# Minibinder substitutions against a bacterial FHA domain-containing protein

The target was a bacterial FHA domain-containing protein.

Target sequence: MIEINILDSCDPAVIGPYISLKDVISIGRASQNDIIVRDKDLSGIHFYIELTKNGLICWNANIEGDYLSNEKLYKGKKIHQKNEKIKIGTTSFEIINYSVEKKTDPDELLKSSYQNTMKKYSHQGEVIDEIENELGNLEDLINK

Starting binder sequence: SKEEIKKRKKKVAEKFFIFLSFLHKSGQGDTPEGKEAYKATRLAMDDNEEEAKKAIELNLKEIKLVSPKAYKAAEKFLKKLK

Computed backbone of the complex, before any changes:
Amino acid sequence: MIEINILDSCDPAVIGPYISLKDVISIGRASQNDIIVRDKDLSGIHFYIELTKNGLICWNANIEGDYLSNEKLYKGKKIHQKNEKIKIGTTSFEIINYSVEKKTDPDELLKSSYQNTMKKYSHQGEVIDEIENELGNLEDLINK
Amino acid sequence: SKEEIKKRKKKVAEKFFIFLSFLHKSGQGDTPEGKEAYKATRLAMDDNEEEAKKAIELNLKEIKLVSPKAYKAAEKFLKKLK
């Protein structure tokens, strides 16, 4: 399990917690990435994060590329720990947690992560009520 | 009018898009199906009715899993997009 929190980005859609059960995740502009970031300073496939029992191995897909962790410059594959803040282009994230133990079903992860996020972002319950209201307005208009 | 109906459909889709972006951050992208749903959700941000329909359809399993209420709304909305 890899858990990060995207703190800042020119692409506001990516900001917030991100949780994955994959052993390796990719970040970049291209649609094949696990995290798609519309940041002009990122390449199509820009950055990798790999799970280990001792930390997250991170690297730029361009072997000559660099990135920052806690304001320090890194190149190549380097191991990073919880609470490190990594910056690539305009996008920054914090390493929140990691675990090599794979016992969570993806459906159970989705349920538990959704419920936990609902506790943090209480306004999300309002979105479902808003959907129902707007759908009712649409139905009334169509049925006339 | 047709224009008013399109405006209402777009408004419903925008609300669904906010909800769908929420599912992605909760680990949806870990399966091939979930990854396809994520891509469709990102494309729907470009205000395309067909992309919004695709994004909702690809996420139906996950919507049902987290909110039966939202699932009902999604089924109703999809019928209006046909």

None of these binders was made or assayed, so all structures and effects on binding are predictions.

## Round 1: R8H

In binder helix 1, R8 formed a salt bridge with target E134 and lay against N137 and L138. Histidine was predicted to be neutral and was not kept. It touched target L138 and L141, and the added packing may have offset the lost salt bridge.

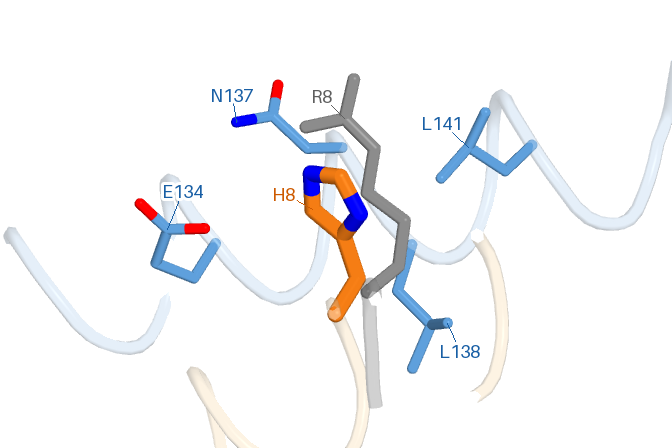
R8H, with the old side chain in gray, the new one in orange, and target E134, N137, L138 and L141 in blue. Throughout, dashed lines are the polar contacts of just the one model drawn; the description keeps to bonds found in a majority of the models.

## Round 2: S67L

The binder's loop residue S67 only grazed target I128. Leucine was strongly disfavored by the calculation, which found no reliable placement for the binder. The loop may have lacked room for a larger side chain.

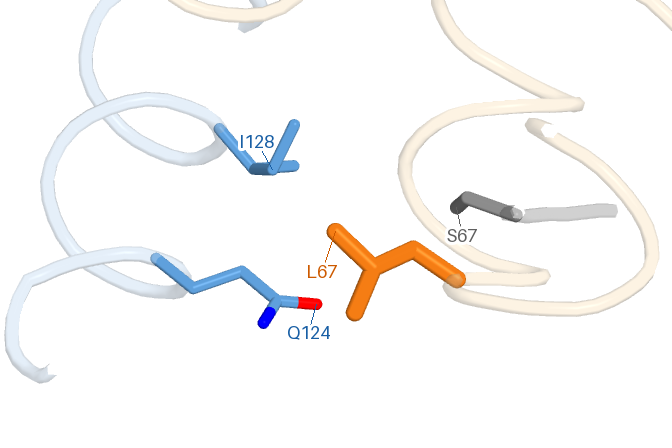
S67L with target Q124 and I128.

## Round 3: I5V

I5, in binder helix 1, rested on target L141 and I142. The valine variant was predicted to bind about as tightly as the parent sequence, which stayed unchanged. Valine reached both residues, suggesting that isoleucine's extra carbon contributed little.

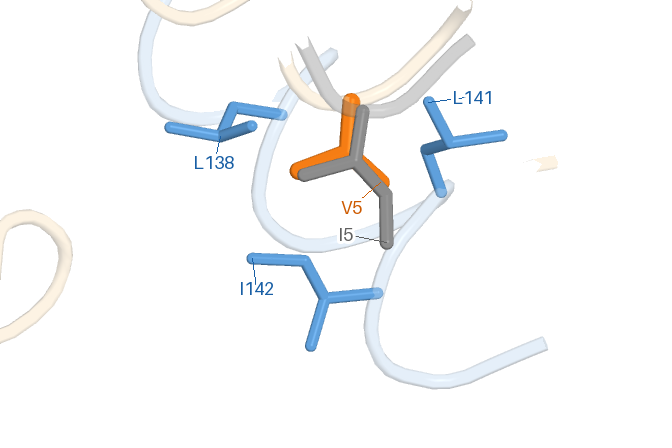
I5V with target L138, L141 and I142.

## Round 4: R8N/G27A/L65Q

Binder R8 paired with target E134, loop residue G27 brushed target I19, and L65 in helix 3 lay against target D107 and K111. Together, the substitutions were predicted to impair binding.

N8 hydrogen-bonded to target E134, and A27 gained a backbone hydrogen bond with target I19 and contact with L21 and L109. Q65 hardly reached the target. Losing the salt bridge and the leucine's packing may have outweighed these gains, though the effects were not separated.

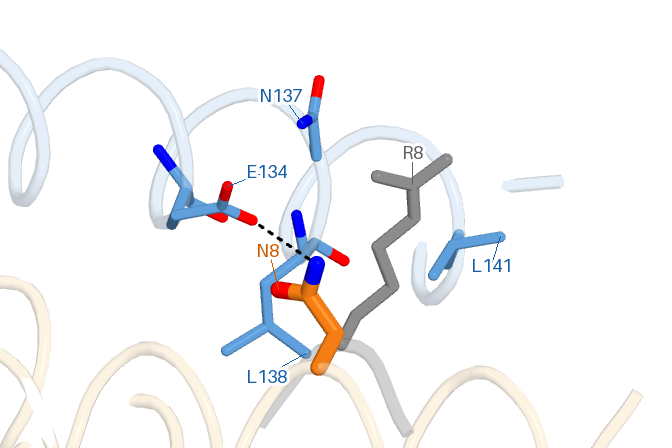
R8N with target E134, N137, L138 and L141.

## Round 5: K11R/Y38W/L65I

K11 in binder helix 1 skimmed target E134, Y38 in helix 2 packed against target I36 and hydrogen-bonded to its backbone, and L65 touched target D107 and K111. This variant was predicted to bind more weakly.

R11 settled against target E134, and I65 added target L110. W38 still covered target I36 but, lacking the tyrosine hydroxyl, made no hydrogen bond to it. Binder K35 also lost its bond to the backbone of target Q32. These polar losses offered a possible explanation.

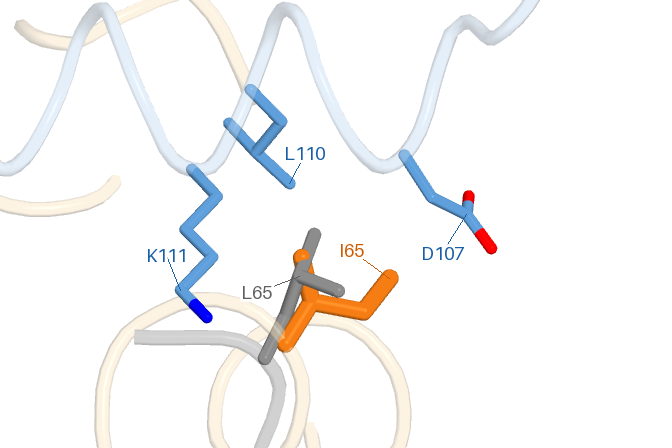
L65I with target D107, L110 and K111.

## Round 6: V12I/E62D/K76R

Binder V12 in helix 1 contacted target E134 and L138, E62 in helix 3 touched target L110, and K76 in helix 4 leaned on target L135. The combination was predicted to bind much more tightly and became the parent sequence.

The larger I12 additionally reached target L135, and R76 added a salt bridge with target E139. D62 stayed on target L110, although close to the like charge of D107. Fuller hydrophobic packing and the new ion pair plausibly helped, but this round alone could not apportion the gain.

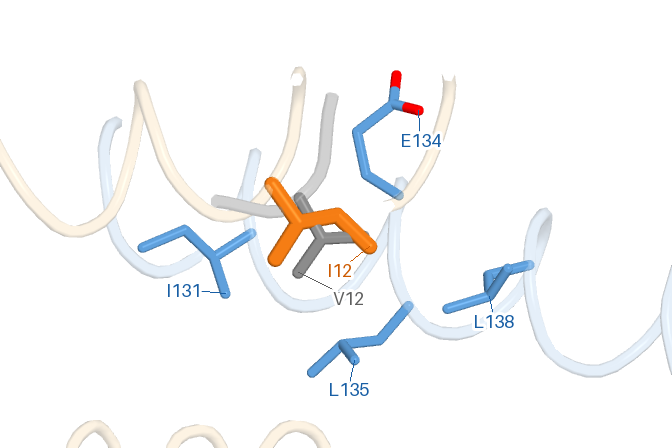
V12I with target I131, E134, L135 and L138.

## Round 7: K61L

K61, in binder helix 3, had only marginal contact with target D107. Leucine was predicted to be strongly deleterious. It made no persistent target contact. The contacts did not explain so large an effect, although longer-range attraction between lysine and aspartate may have mattered.

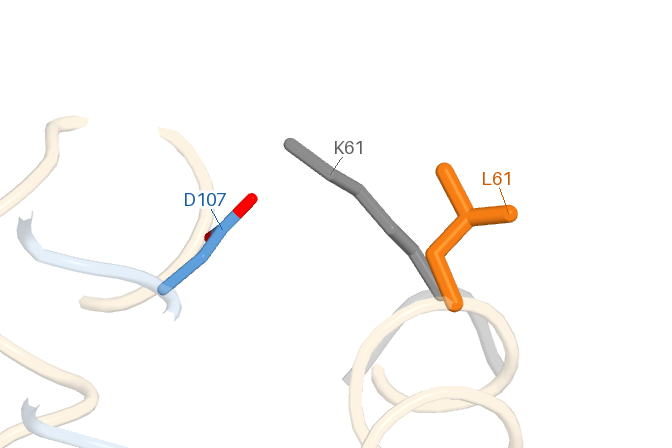
K61L with target D107.

## Round 8: K35I

In binder helix 2, K35 formed a salt bridge with target D34 and a hydrogen bond to the backbone of Q32, while lying near the positive K22. The calculation strongly disfavored isoleucine.

I35 merely grazed target K22, and binder H24, K25 and K39 each lost some packing. The lysine's polar bonds were apparently worth more than relief from the nearby like charge.

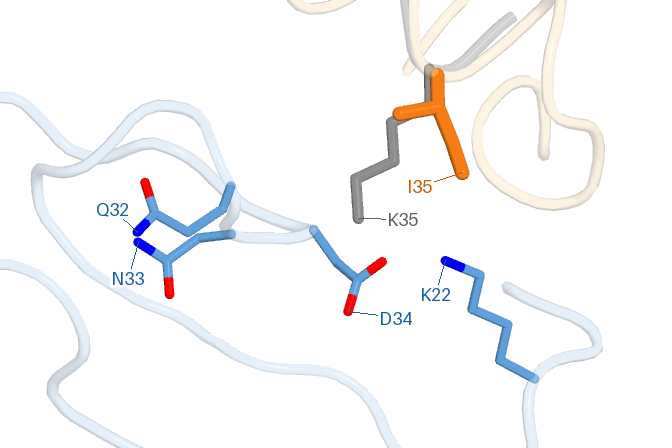
K35I with target K22, Q32, N33 and D34.

## Round 9: D46Q

The binder's loop residue D46 formed a salt bridge with target R38. Glutamine was predicted to improve binding and was carried into the parent sequence.

Q46 had no lasting contact with the target. Packing between binder K35 and target Q32 also disappeared, as did that between binder M45 and target A13. The contacts therefore left the improvement unexplained.

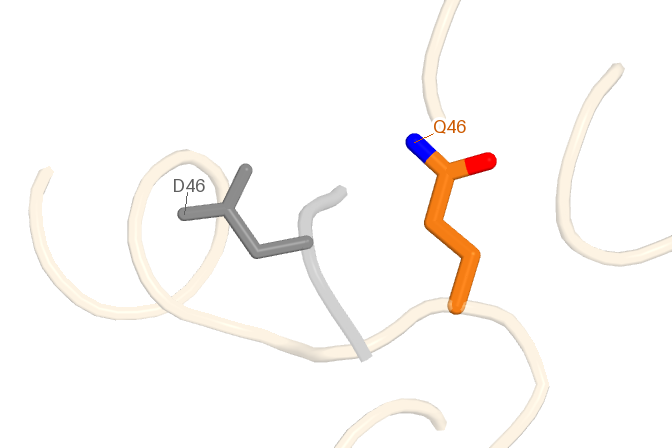
D46Q, with the old binder overlaid on the new pose and no target residue near enough to draw.

## Round 10: S26Y/S67Y/F77K

S26 in binder helix 1 sat against target S113 and Y114, S67 lightly touched target Y114 and I128, and F77 in helix 4 covered target L135. The variant was predicted to bind far more weakly, and its position on the target was uncertain.

Aromatic rings in place of serines may have crowded the interface, while lysine put a charge where a hydrophobic contact had been. Any of these could have been responsible.

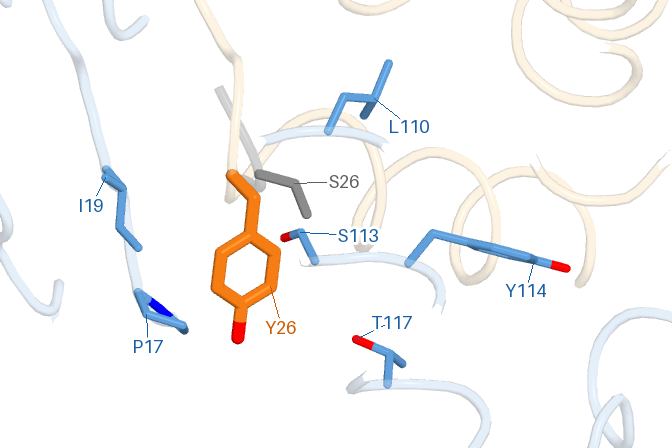
S26Y with target P17, I19, L110, S113, Y114 and T117.

## Round 11: V66M

V66, in binder helix 3, nestled against target L110 and Y114. Methionine was predicted to impair binding severely. It retained only target Y114, and binder K25 lost its hydrogen bond to target A13. A compact, branched side chain probably fitted this helix surface better than a long, flexible one.

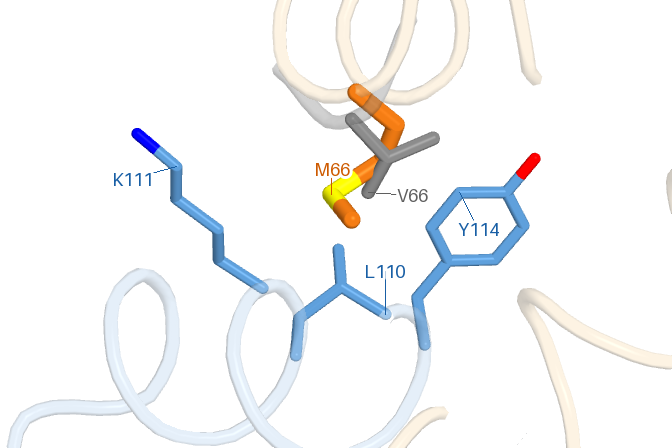
V66M with target L110, K111 and Y114.

## Round 12: R42Y

R42 in binder helix 2 made a salt bridge with target D11 and hydrogen-bonded to the backbone of I36. Its own backbone bonded to target R38, despite their like charges. Tyrosine was predicted to be highly deleterious.

Y42 hydrogen-bonded to target D11 and I36 and packed against V14, I36 and R38, while binder G29 lost its bond to target K22. A neutral hydrogen bond and extra packing seemed a poor exchange for the ion pair.

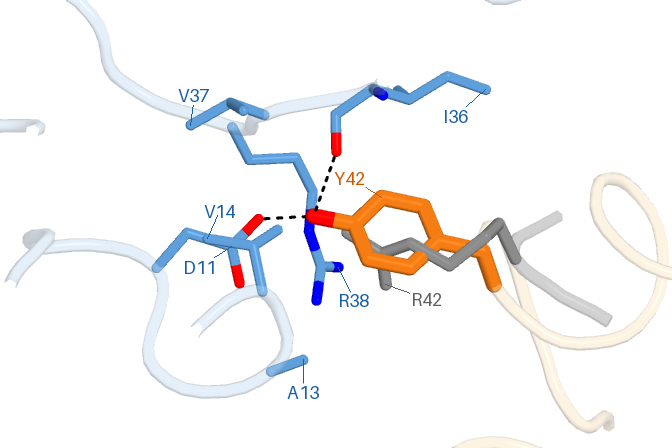
R42Y with target D11, A13, V14, I36, V37 and R38.

## Round 13: K15E

In binder helix 1, K15 lay along target E130, I131 and E134, forming a salt bridge with E130. With the charge reversed, the binder was predicted to bind much more weakly. E15 remained beside target E130, so attraction had probably become repulsion on this acidic helix.

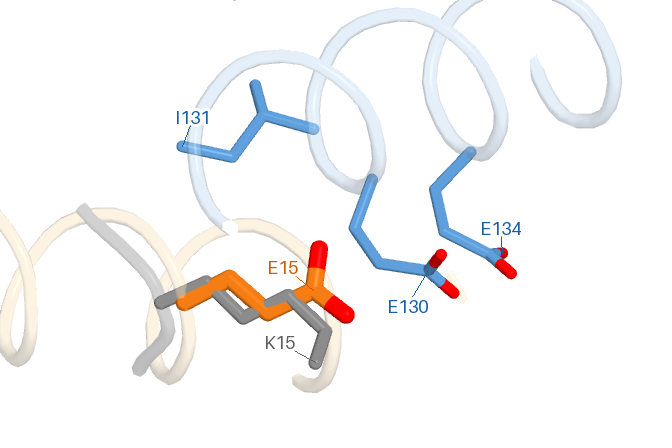
K15E with target E130, I131 and E134.

## Round 14: K39A/R42L/L65I

K39 in binder helix 2 touched target S31, R42 engaged target D11, I36 and R38, and L65 rested on target D107 and K111. The set was heavily disfavored by the calculation.

A39 fell out of steady contact, L42 scarcely reached target I36 and R38, and I65 kept only target D107. Loss of the arginine's salt bridge was a likely contributor, given round 12, though all three positions gave up contacts.

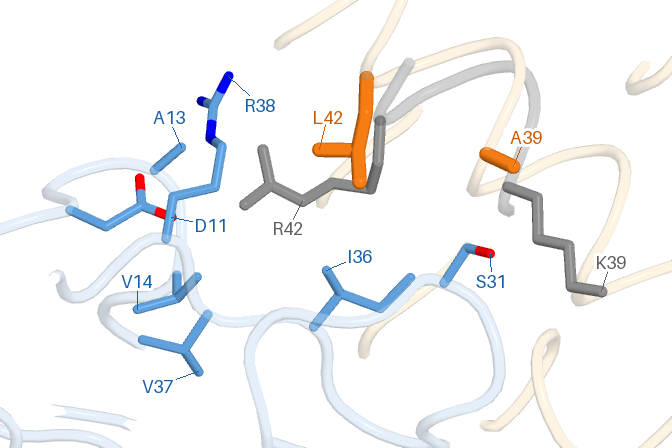
R42L and K39A with target D11, A13, V14, S31, I36, V37 and R38.

## Round 15: D62E

Binder D62 touched target L110 near the negative D107, and this substitution restored the starting glutamate. The reversion was predicted to impair binding greatly, indicating that aspartate mattered in its own right in this parent sequence.

E62 still touched target L110 and avoided the close like charge, so its own contacts did not explain the result. Binder K25 and T31 lost contact with target P17 and P106, respectively, perhaps reflecting a shift in how the binder sat.

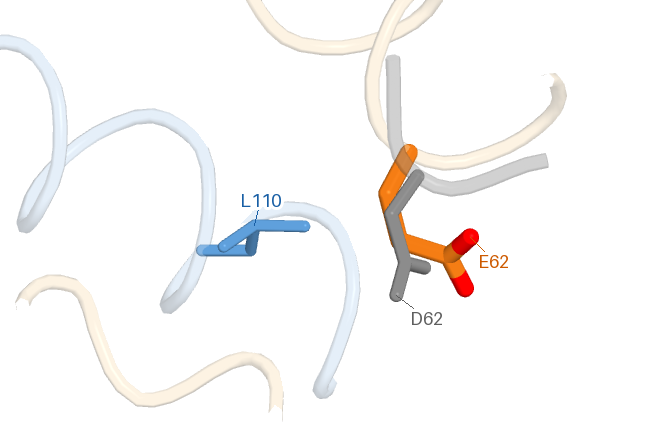
D62E with target L110.

## Round 16: D30N/L65K/K80L

The binder's loop residue D30 hydrogen-bonded to target S20 and the backbone of L21. Binder L65 contacted target D107 and K111, and K80 in helix 4 lay against target L138 and E139. The combination was predicted to be deleterious.

N30 traded the bond to target S20 for one to the backbone of I19, K65 formed a salt bridge with target D107, and L80 kept the same partners. Binder K25 lost its backbone bond with target I19. The rearranged hydrogen bonds may have cost more than the salt bridge supplied, but no substitution was isolated.

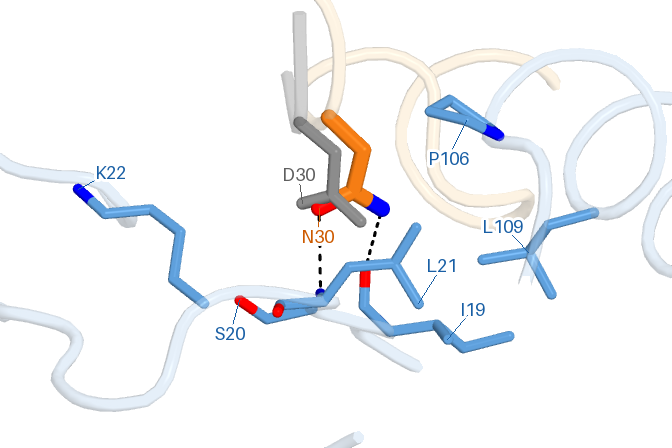
D30N with target I19, S20, L21, K22, P106 and L109.

## Round 17: G29F/D30Q/S67K

All three positions lay in binder loops. The G29 backbone bonded to target K22, D30 bonded to target S20 and L21, and S67 brushed target Y114 and I128. The resulting binder was predicted to bind far more weakly.

F29 spread over target Y18, S20, D34 and I35 but lost the bond to K22. Q30 bonded to the backbones of target I19 and L21, and K67 only skimmed target Y114. Binder H24 and K25 each lost a hydrogen bond to the target backbone, suggesting that added bulk disturbed the local fit.

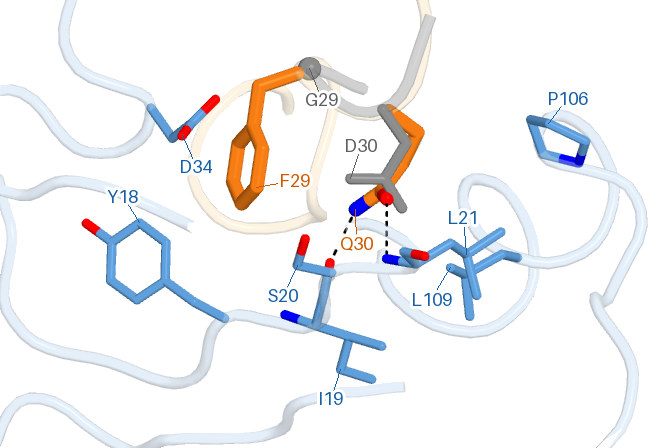
D30Q and G29F with target Y18, I19, S20, L21, D34, P106 and L109.

## Round 18: K25R/S26H/R42L

K25 in binder helix 1 hydrogen-bonded to the backbones of target A13, I15 and I19. Binder S26 touched target S113 and Y114, and R42 paired with target D11. These substitutions were strongly disfavored by the calculation.

R25 preserved the backbone bonds, and H26 exchanged target Y114 for T117. L42 retained only packing against target I36, and binder K35 lost its salt bridge with target D34. Removing R42 was again a plausible cause, though not separable from the other changes.

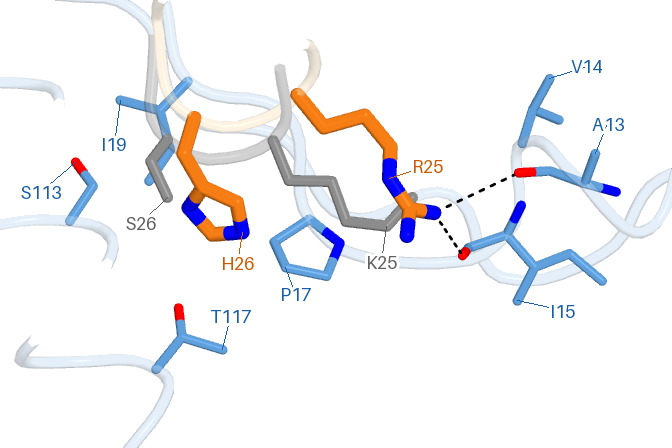
K25R and S26H with target A13, V14, I15, P17, I19, S113 and T117.

## Final design

The best design was V12I/D46Q/E62D/K76R, which combined rounds 6 and 9. It was predicted to bind much more tightly than the starting binder, and its interface was modelled with confidence.

Final binder sequence: SKEEIKKRKKKIAEKFFIFLSFLHKSGQGDTPEGKEAYKATRLAMQDNEEEAKKAIELNLKDIKLVSPKAYKAAERFLKKLK

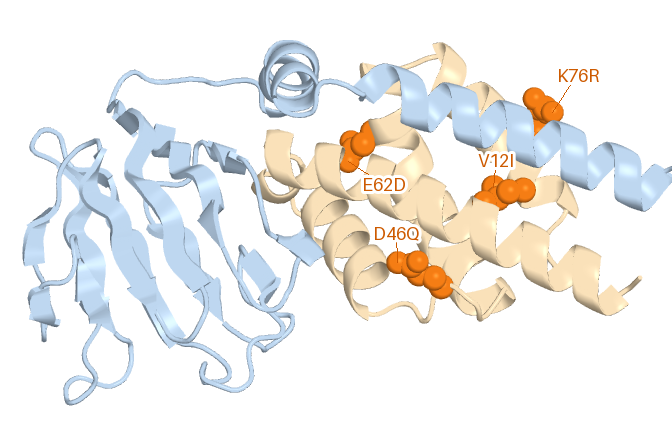
The final complex, with the target in pale blue, the binder in pale orange, and the V12I/D46Q/E62D/K76R side chains as orange spheres.

## What the predictions favored

Along the target helix from V127 to I142, the predictions favored hydrophobic packing bordered by positive charges. Binder I12, F16, F19 and F77 covered the nonpolar face, while K15, K69 and R76 paired with acidic target residues. Charge reversal at binder position 15 was strongly disfavored, whereas I5V and R8H were tolerated.

At the target's N-terminal region, the favored side chains were long and basic: binder K35 for target D34, and binder R42 for target D11. Binder K25, G29, D30 and Y38 supplied hydrogen bonds, although they were only changed in combinations. Near target D107, L110 and Y114, the calculation preferred lysine at binder position 61 and short side chains at D62, V66 and S67. It also preferred glutamine to aspartate at binder position 46, for no evident structural reason.

The predictions argued against enlarging binder positions 62, 66 and 67, and against replacing K35, R42 or K61 with hydrophobic or aromatic residues. Extra packing did not rescue variants such as R42Y, which gave up an existing salt bridge.